# Fitting a minibinder to a bacterial NERD domain protein

A methionine near the end of a helix was the most distinctive residue of the site on this target, a bacterial NERD domain-containing protein. It offered a binder both a flexible nonpolar side chain and a backbone available for hydrogen bonding. A leucine lay beside it, and charged residues bordered the patch.

Target sequence: MEIIGYGEDGLTLWAIQWKLGHILNQLKDQSDLQECQVFYRPSFGRHGGPGSSQFGEFDFLLLSSGHLYLGESKWNQSSEKITEGVITLRGEQANRNLVFRAYVEEWFDKGDWEGVPSRLRMLSPSIDKKIPSPKSLLAGNLKSILTMIKTHFGNKKPIIRDVLLYFFHSKEMQKRAIPNKVQVLKGNRIDFTVMALDYSGAVIEDTHYFIL

Starting sequence of the 94-residue binder: GHSPLVYIYAGKIMEVLLKPKLDKKKLKEAIREAKRNTSHDEFVNVIAEIGIGAMKNDRLQKRMATFWEVVEEEGIIISVDDKMKLFRAMKERN

In silico complex, binder last:
Amino acid sequence: MEIIGYGEDGLTLWAIQWKLGHILNQLKDQSDLQECQVFYRPSFGRHGGPGSSQFGEFDFLLLSSGHLYLGESKWNQSSEKITEGVITLRGEQANRNLVFRAYVEEWFDKGDWEGVPSRLRMLSPSIDKKIPSPKSLLAGNLKSILTMIKTHFGNKKPIIRDVLLYFFHSKEMQKRAIPNKVQVLKGNRIDFTVMALDYSGAVIEDTHYFIL
Amino acid sequence: GHSPLVYIYAGKIMEVLLKPKLDKKKLKEAIREAKRNTSHDEFVNVIAEIGIGAMKNDRLQKRMATFWEVVEEEGIIISVDDKMKLFRAMKERN
């Protein structure tokens, strides 16, 4: 049985399935594939409770032997925000990234879990809508993911990095303008490692459908 | 230990934030002066000192949103990595 995929989410799964070794090599990560775990579109729920905005989702989380990679994916067919090699992201992603990083570090430090929200509120005016409310679906899903991350790394706190997969078709890249930089709106910055992945060899004939 | 400049400019900004009436023009001027006279890393440490103060003072805490609005209006970029540095600093001094 073959699974035929399409689009950005399908390409993300294709890359996890067939290109993980290439991705690790580009990241200079010496982990064996068997040491890695990948969350594909991990679920956080829609919001932390009444009055909260949507948390959003990472496209993937890659857990290597020593790194936790926070993953985004962009498909050149659907990305209207690429200008002169720069990918533009919304500022809300910076707040989600910050909240997630803070809770990962506190989970490993067995620190003051209840003190995390007050410190986060000092870092951004709009971050409160990303902070888990007690007993919310977001808080429960976050605890589940943190538990699995802790199980993977044990007592060694991972180094957290941001990665962005850019999917292109080499026969349709007339200008060869492969993005290498990410800009986040509203004065925020996330220093992504941008990795371009050519999917042209995986498509069925002259379509944009591919085998997973 | 921070450089003396960090404490000087954190103090100047907190003085404005602690006034009974918040003067946004003076806040903007104080932030511009701090940014002009410090390196990026020193300026991140200025923010860390203000954040530590805000953990202990309700007026500062309520006004941190206005502080960040002015930072954004001034085009000053503070990365997620810089903000995690601030996050850790507030824990260690708490």

All structures and binding effects described here, however plausible, were computed and not measured.

In the starting model, the binder's fifth helix supplied most of the interface, while W68 from its fourth helix met the target's M122, L123 and P125. Each variant was made from, and compared with, the best design so far, called the template.

## 1. I77->L, K83->G, R88->Q and K91->Y

Binder I77 had rested against target G187 and R189, and K83 had touched target L98 and L123, hydrogen bonding to the latter's backbone. Binder R88 had formed a salt bridge with target E105, as had K91 with target E106 and D109.

The combined change was predicted to hurt binding severely. No reliable pose emerged, so new contacts could not be assigned. Lost charge pairing and a flexible glycine within a helix were plausible causes. The starting design remained the template.

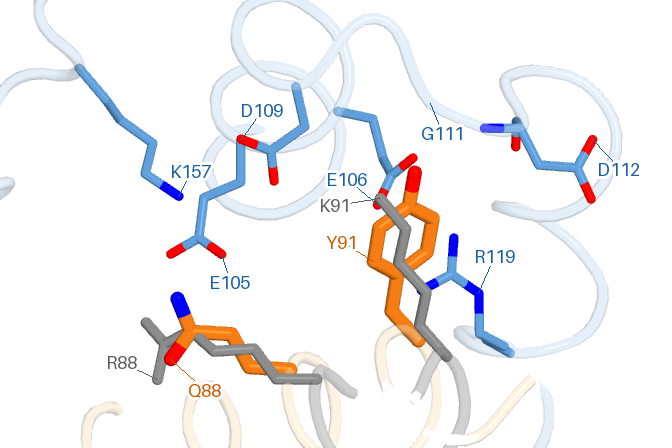
K91->Y and R88->Q are laid onto the earlier pose near target E105, E106 and D109, with old side chains gray, new ones orange and target residues blue. Only one of the repeated predictions is pictured each time, with dashes for its possible hydrogen bonds; only those that persist from model to model count as bonds in the text.

## 2. G51->I, V80->A, F87->Y and K91->R

Binder G51 had only grazed target M122, while V80 had nestled among target A94, L98, R101 and I190. Binder F87 had contacted target A102, V116, R119, L120 and L123, and K91 had paired with target E106 and D109.

Predicted binding moved upward. Binder I51 now packed against target M122, Y87 hydrogen bonded to target E106 and R119, and R91 added target E105 to its salt bridges. Binder A80 retained only target R101, losing valine's backbone hydrogen bond to target R189, and a few contacts lapsed elsewhere.

The tyrosine hydroxyl and arginine's broad charged group probably suited this polar border, although no mutation could be credited alone. All four entered the template.

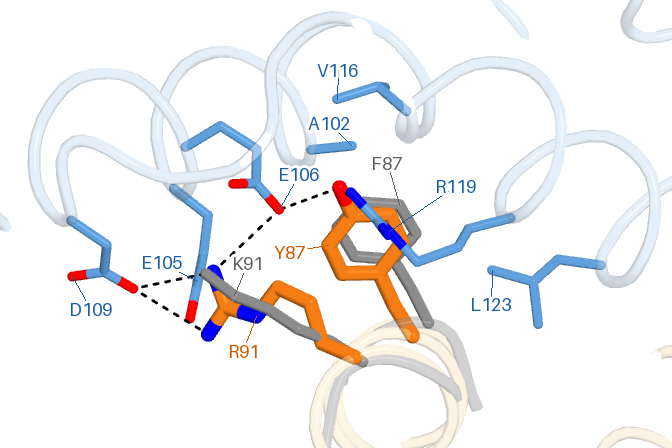
F87->Y and K91->R are shown with target A102, E105, E106, D109 and R119.

## 3. A80->M

Binder A80, at the start of the fifth helix, had reached only target R101.

Methionine was a predicted improvement on the template. It packed against target A94, L98, R101 and I190 and restored the backbone hydrogen bond with target R189. The longer side chain probably refilled a largely nonpolar recess that alanine had left vacant. The original valine had made the same contacts, but the two were never compared in isolation. M80 was carried forward.

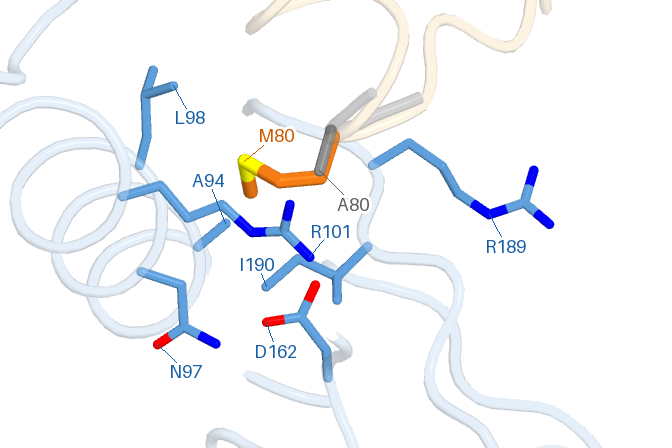
A80->M is shown among target A94, L98, R101, R189 and I190.

## 4. N45->D

Binder N45, in the third helix, had made no lasting contact with the target.

N45->D appeared to have no effect on computed binding. Aspartate found no partner either, so its negative charge presumably lay too far away to matter. The template was unchanged.

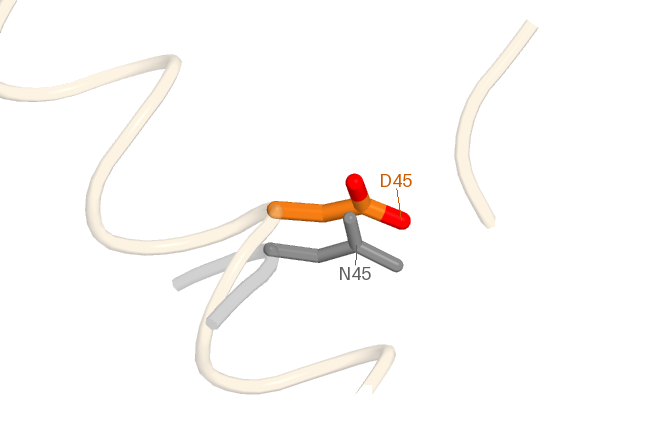
N45->D is shown with no target residue close enough to draw.

## 5. L22->I

Binder L22 occupied a loop outside the interface.

The L22->I variant was expected to bind the target about as well as the template. Isoleucine also stayed clear of the target, which was probably indifferent to the branching of a side chain it did not touch. Leucine was retained.

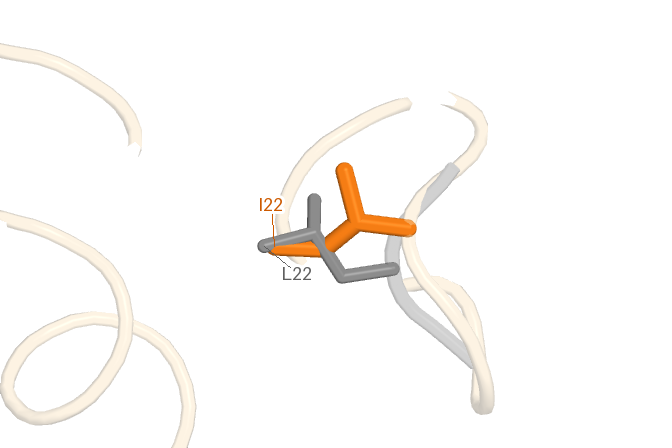
L22->I is shown without any target residue in drawing range.

## 6. I77->N, M80->R, R88->K and M90->F

Binder I77 had leaned on target R189, and M80 had filled the recess by target L98 and I190. Binder R88 had paired with target E105, while M90 had covered target R119, M122 and L123.

Against the template, this variant lost heavily on predicted affinity, and it could not be placed reliably on the target. Arginine at binder position 80 would have brought positive charge into a nonpolar recess flanked by target R101 and R189. That was a likely liability, though the other mutations may have contributed. None was kept.

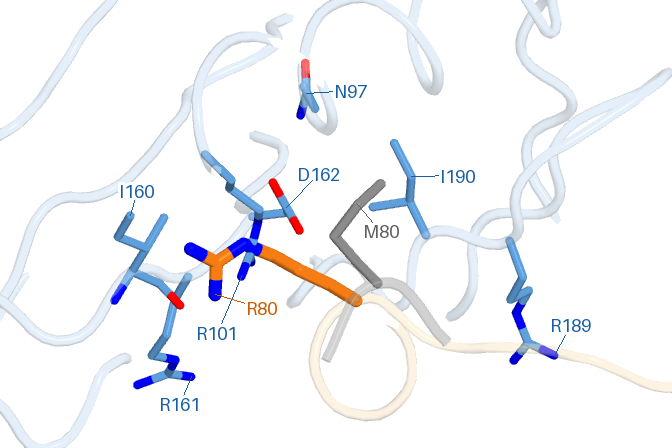
M80->R is superimposed on the earlier pose near target R101, D162, R189 and I190.

## 7. A65->W, S79->E, K83->F and R91->W

Binder A65 had brushed target P125, and S79 had skimmed target R189 and D191. Binder K83 had hydrogen bonded to target N188 and the L123 backbone, while R91 had bridged target E105, E106 and D109.

These mutations hurt modelled binding badly. Binder W65 settled on target P125, and E79 scarcely reached target R189. Binder F83 met target L98 and L123, and W91 lay against target D109, K110 and R119. The polar bonds of binder positions 83 and 91 disappeared, as did the hydrogen bond from Y87 to target R119. Aromatic packing apparently could not make up for them, and the template stood.

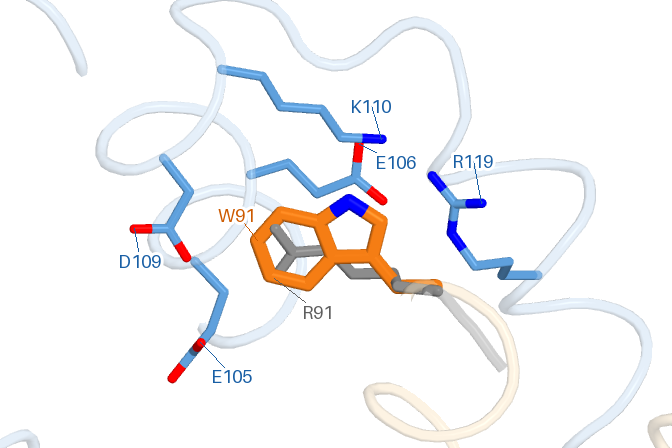
R91->W is shown beside target E105, E106, D109, K110 and R119.

## 8. M64->N, I78->E, M80->I and K83->F

Binder M64 and I78 had made glancing contact with target M122 and R189, respectively. Binder M80 had reached across the recess to target A94, and K83 had hydrogen bonded to target L123 and N188.

The predicted direction for binding was sharply downward. Binder N64 and the backbone of E78 nevertheless gained hydrogen bonds to the target backbone, at M122 and R189. Binder I80 no longer reached target A94, and F83 exchanged lysine's hydrogen bonds for packing against target L98, L120 and L123.

Losing the lysine, as in variant 7, may have outweighed the new bonds, but the contacts did not settle the cause. The variant was set aside.

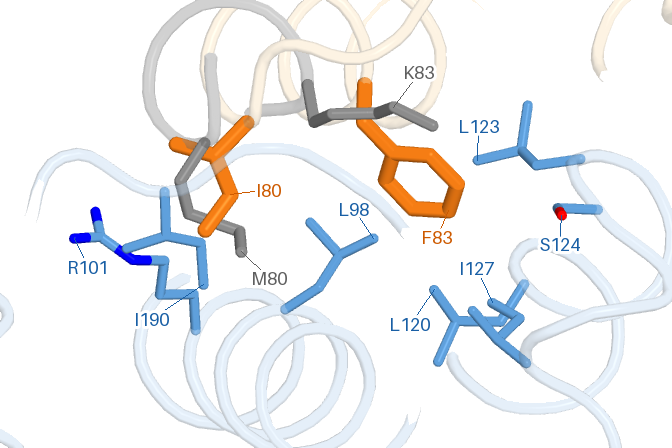
M80->I and K83->F are shown with target L98, R101, L120, L123 and I190.

## 9. Q61->Y, D81->Q, M84->A and R91->L

Binder Q61 had touched target M122, D81 had formed a salt bridge with target R101, and M84 had lain across target R101 and E105. Binder R91 had engaged the target's acidic cluster of E105, E106 and D109.

The computed result was a large regression from the template. Binder Y61 reached target R121 as well as M122, but Q81 made only faint contacts and A84 no persistent ones. Binder L91 touched target E105, D109 and R119 without any charge to offer. The fifth helix had thus surrendered both salt bridges and packing, which probably accounted for the decline. The mutations were discarded.

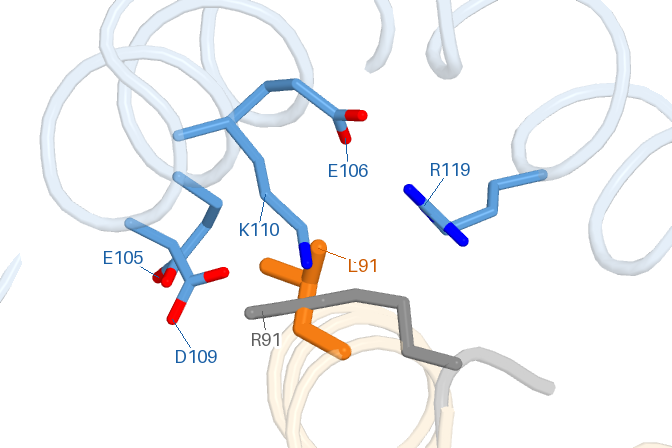
R91->L is shown near target E105, E106, D109 and R119.

## 10. W68->E, K83->H, L86->V and M90->T

Binder W68 had covered target L123 and P125 and hydrogen bonded to the backbone of target M122. Binder K83, L86 and M90 had all converged on target L123.

Together, the mutations appeared to impair predicted binding greatly. Binder E68 touched only target S124, and T90 lost steady contact. Binder H83 kept a hydrogen bond to target N188 but let go of L123, which V86 still reached. Smaller, more polar replacements for tryptophan and methionine probably left the target's nonpolar patch poorly covered. The template was retained.

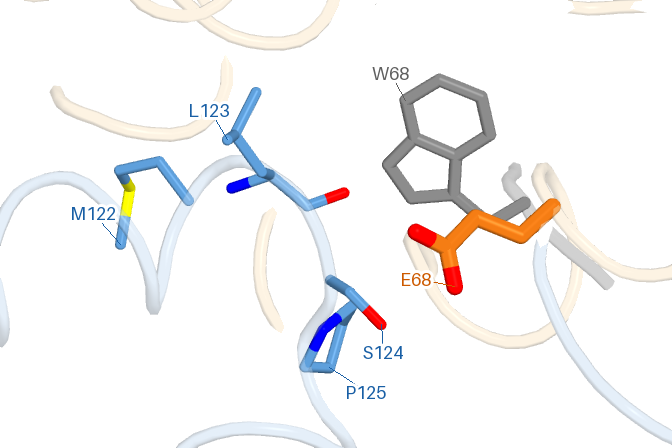
W68->E is shown against target M122, L123, S124 and P125.

## 11. E92->K

Binder E92, although next to R91 in the fifth helix, had no regular partner on the target.

The E92->K variant tied with the template on predicted affinity. Lysine likewise made no lasting contact. Successive helical residues point about 100 degrees apart, so this charge reversal probably faced away from the target's acidic cluster. It was not adopted.

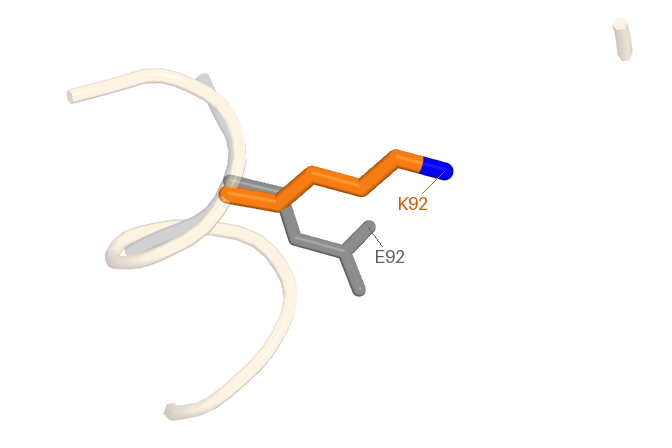
E92->K is shown with no target residue near enough to include.

## 12. R59->K

Binder R59, in the fourth helix, had not consistently touched the target.

The R59->K change was neutral for modelled binding. Lysine preserved the charge and also remained unengaged, which likely explained the tolerance. A contact between binder A54 and target M122 lapsed without evident cost. Arginine stayed in the template.

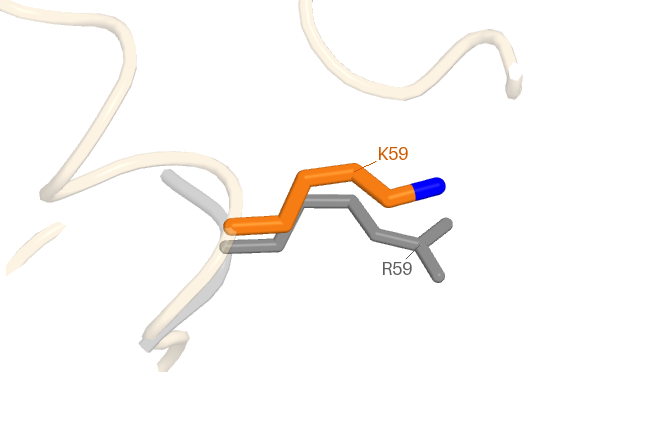
R59->K is shown with the target too distant to draw.

## 13. A65->S

Binder A65 had sat at the interface rim, just within reach of target P125.

Predicted binding moved in neither direction. Serine made the same marginal contact, and its hydroxyl apparently found no partner on the target. The template kept alanine.

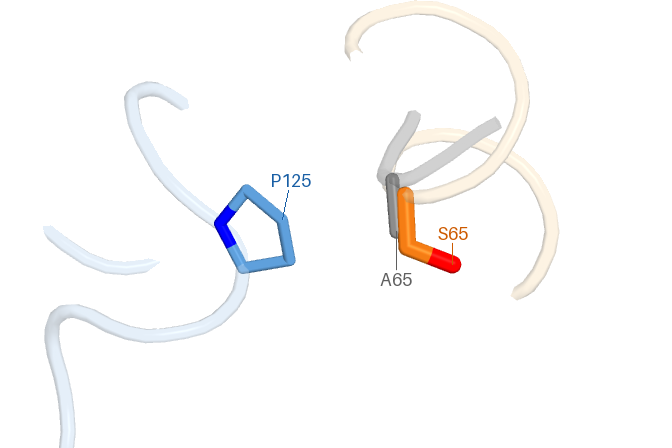
A65->S is shown beside target P125.

## 14. A54->V

Binder A54, in the third helix, had rested on target M122.

The prediction showed essentially no change from the template. Valine kept that contact and binder M64 closed on target M122, while binder M80 lost its backbone hydrogen bond to target R189. These shifts may have cancelled, or each may have mattered little. Valine was not carried forward.

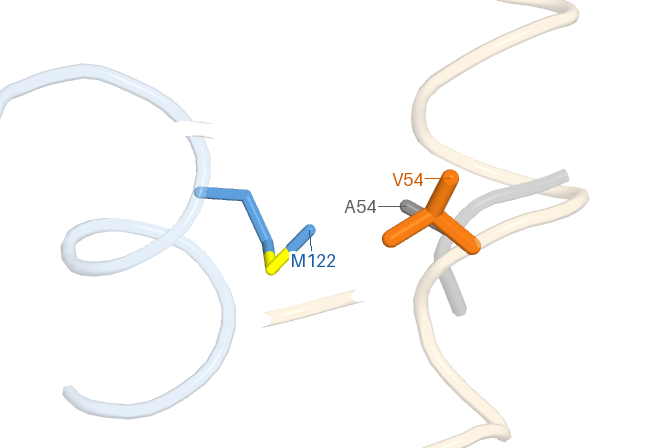
A54->V is shown next to target M122.

## 15. A65->Y, K83->R, L86->A and Y87->Q

Binder A65 had grazed target P125, L86 had touched target L123, and K83 had hydrogen bonded to target L123 and N188. Binder Y87 had combined packing against target A102 and L123 with hydrogen bonds to target E106 and R119.

This variant was expected to bind far worse, and it yielded no dependable pose. Removing the tyrosine ring and shortening the leucine plausibly uncovered target L123, although the four effects could not be separated. The variant was dropped.

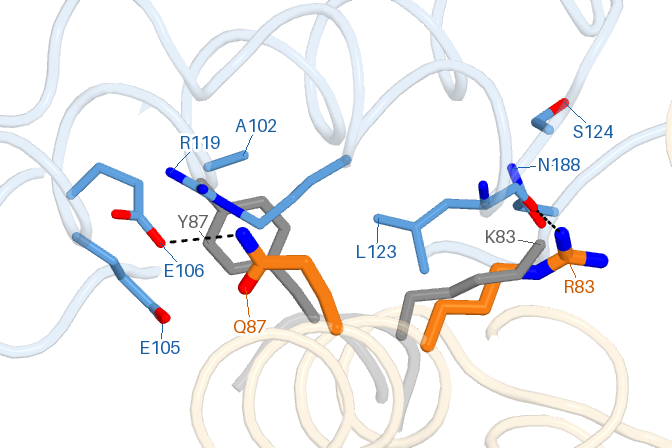
Y87->Q and K83->R are laid onto the earlier pose near target A102, E106, R119, L123 and N188.

## What the predictions favored

The best design overall was variant 3, which differed from the start by G51->I, V80->M, F87->Y and K91->R.

Final sequence: GHSPLVYIYAGKIMEVLLKPKLDKKKLKEAIREAKRNTSHDEFVNVIAEIIIGAMKNDRLQKRMATFWEVVEEEGIIISMDDKMKLYRAMRERN

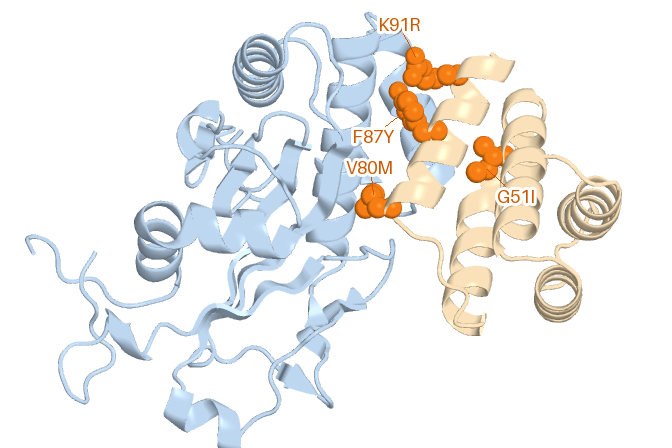
The final complex is shown with the target pale blue, the binder pale orange and the side chains that differ from the start as orange spheres.

The predictions favored nonpolar cover for two parts of the target. The recess formed by target A94, L98, R101 and I190 preferred methionine to alanine at binder position 80, the only gain traced to a single mutation. Target M122 and L123 were enclosed by binder I51, W68, L86, Y87 and M90.

Around these patches, the favored side chains matched the target's polar groups. Binder Y87 supplied a hydroxyl as well as a ring, R88 and R91 brought positive charge to the acidic cluster, and D81 paired with target R101. Binder K83 donated hydrogen bonds, and every variant that replaced it was predicted to bind far worse, though each carried other mutations too.

Single mutations at the rim or outside the interface made little computed difference. The changes to avoid, inferred from combined mutations, were charge at binder position 80, uncharged residues at 91, loss of lysine at 83, and smaller side chains around target M122 and L123.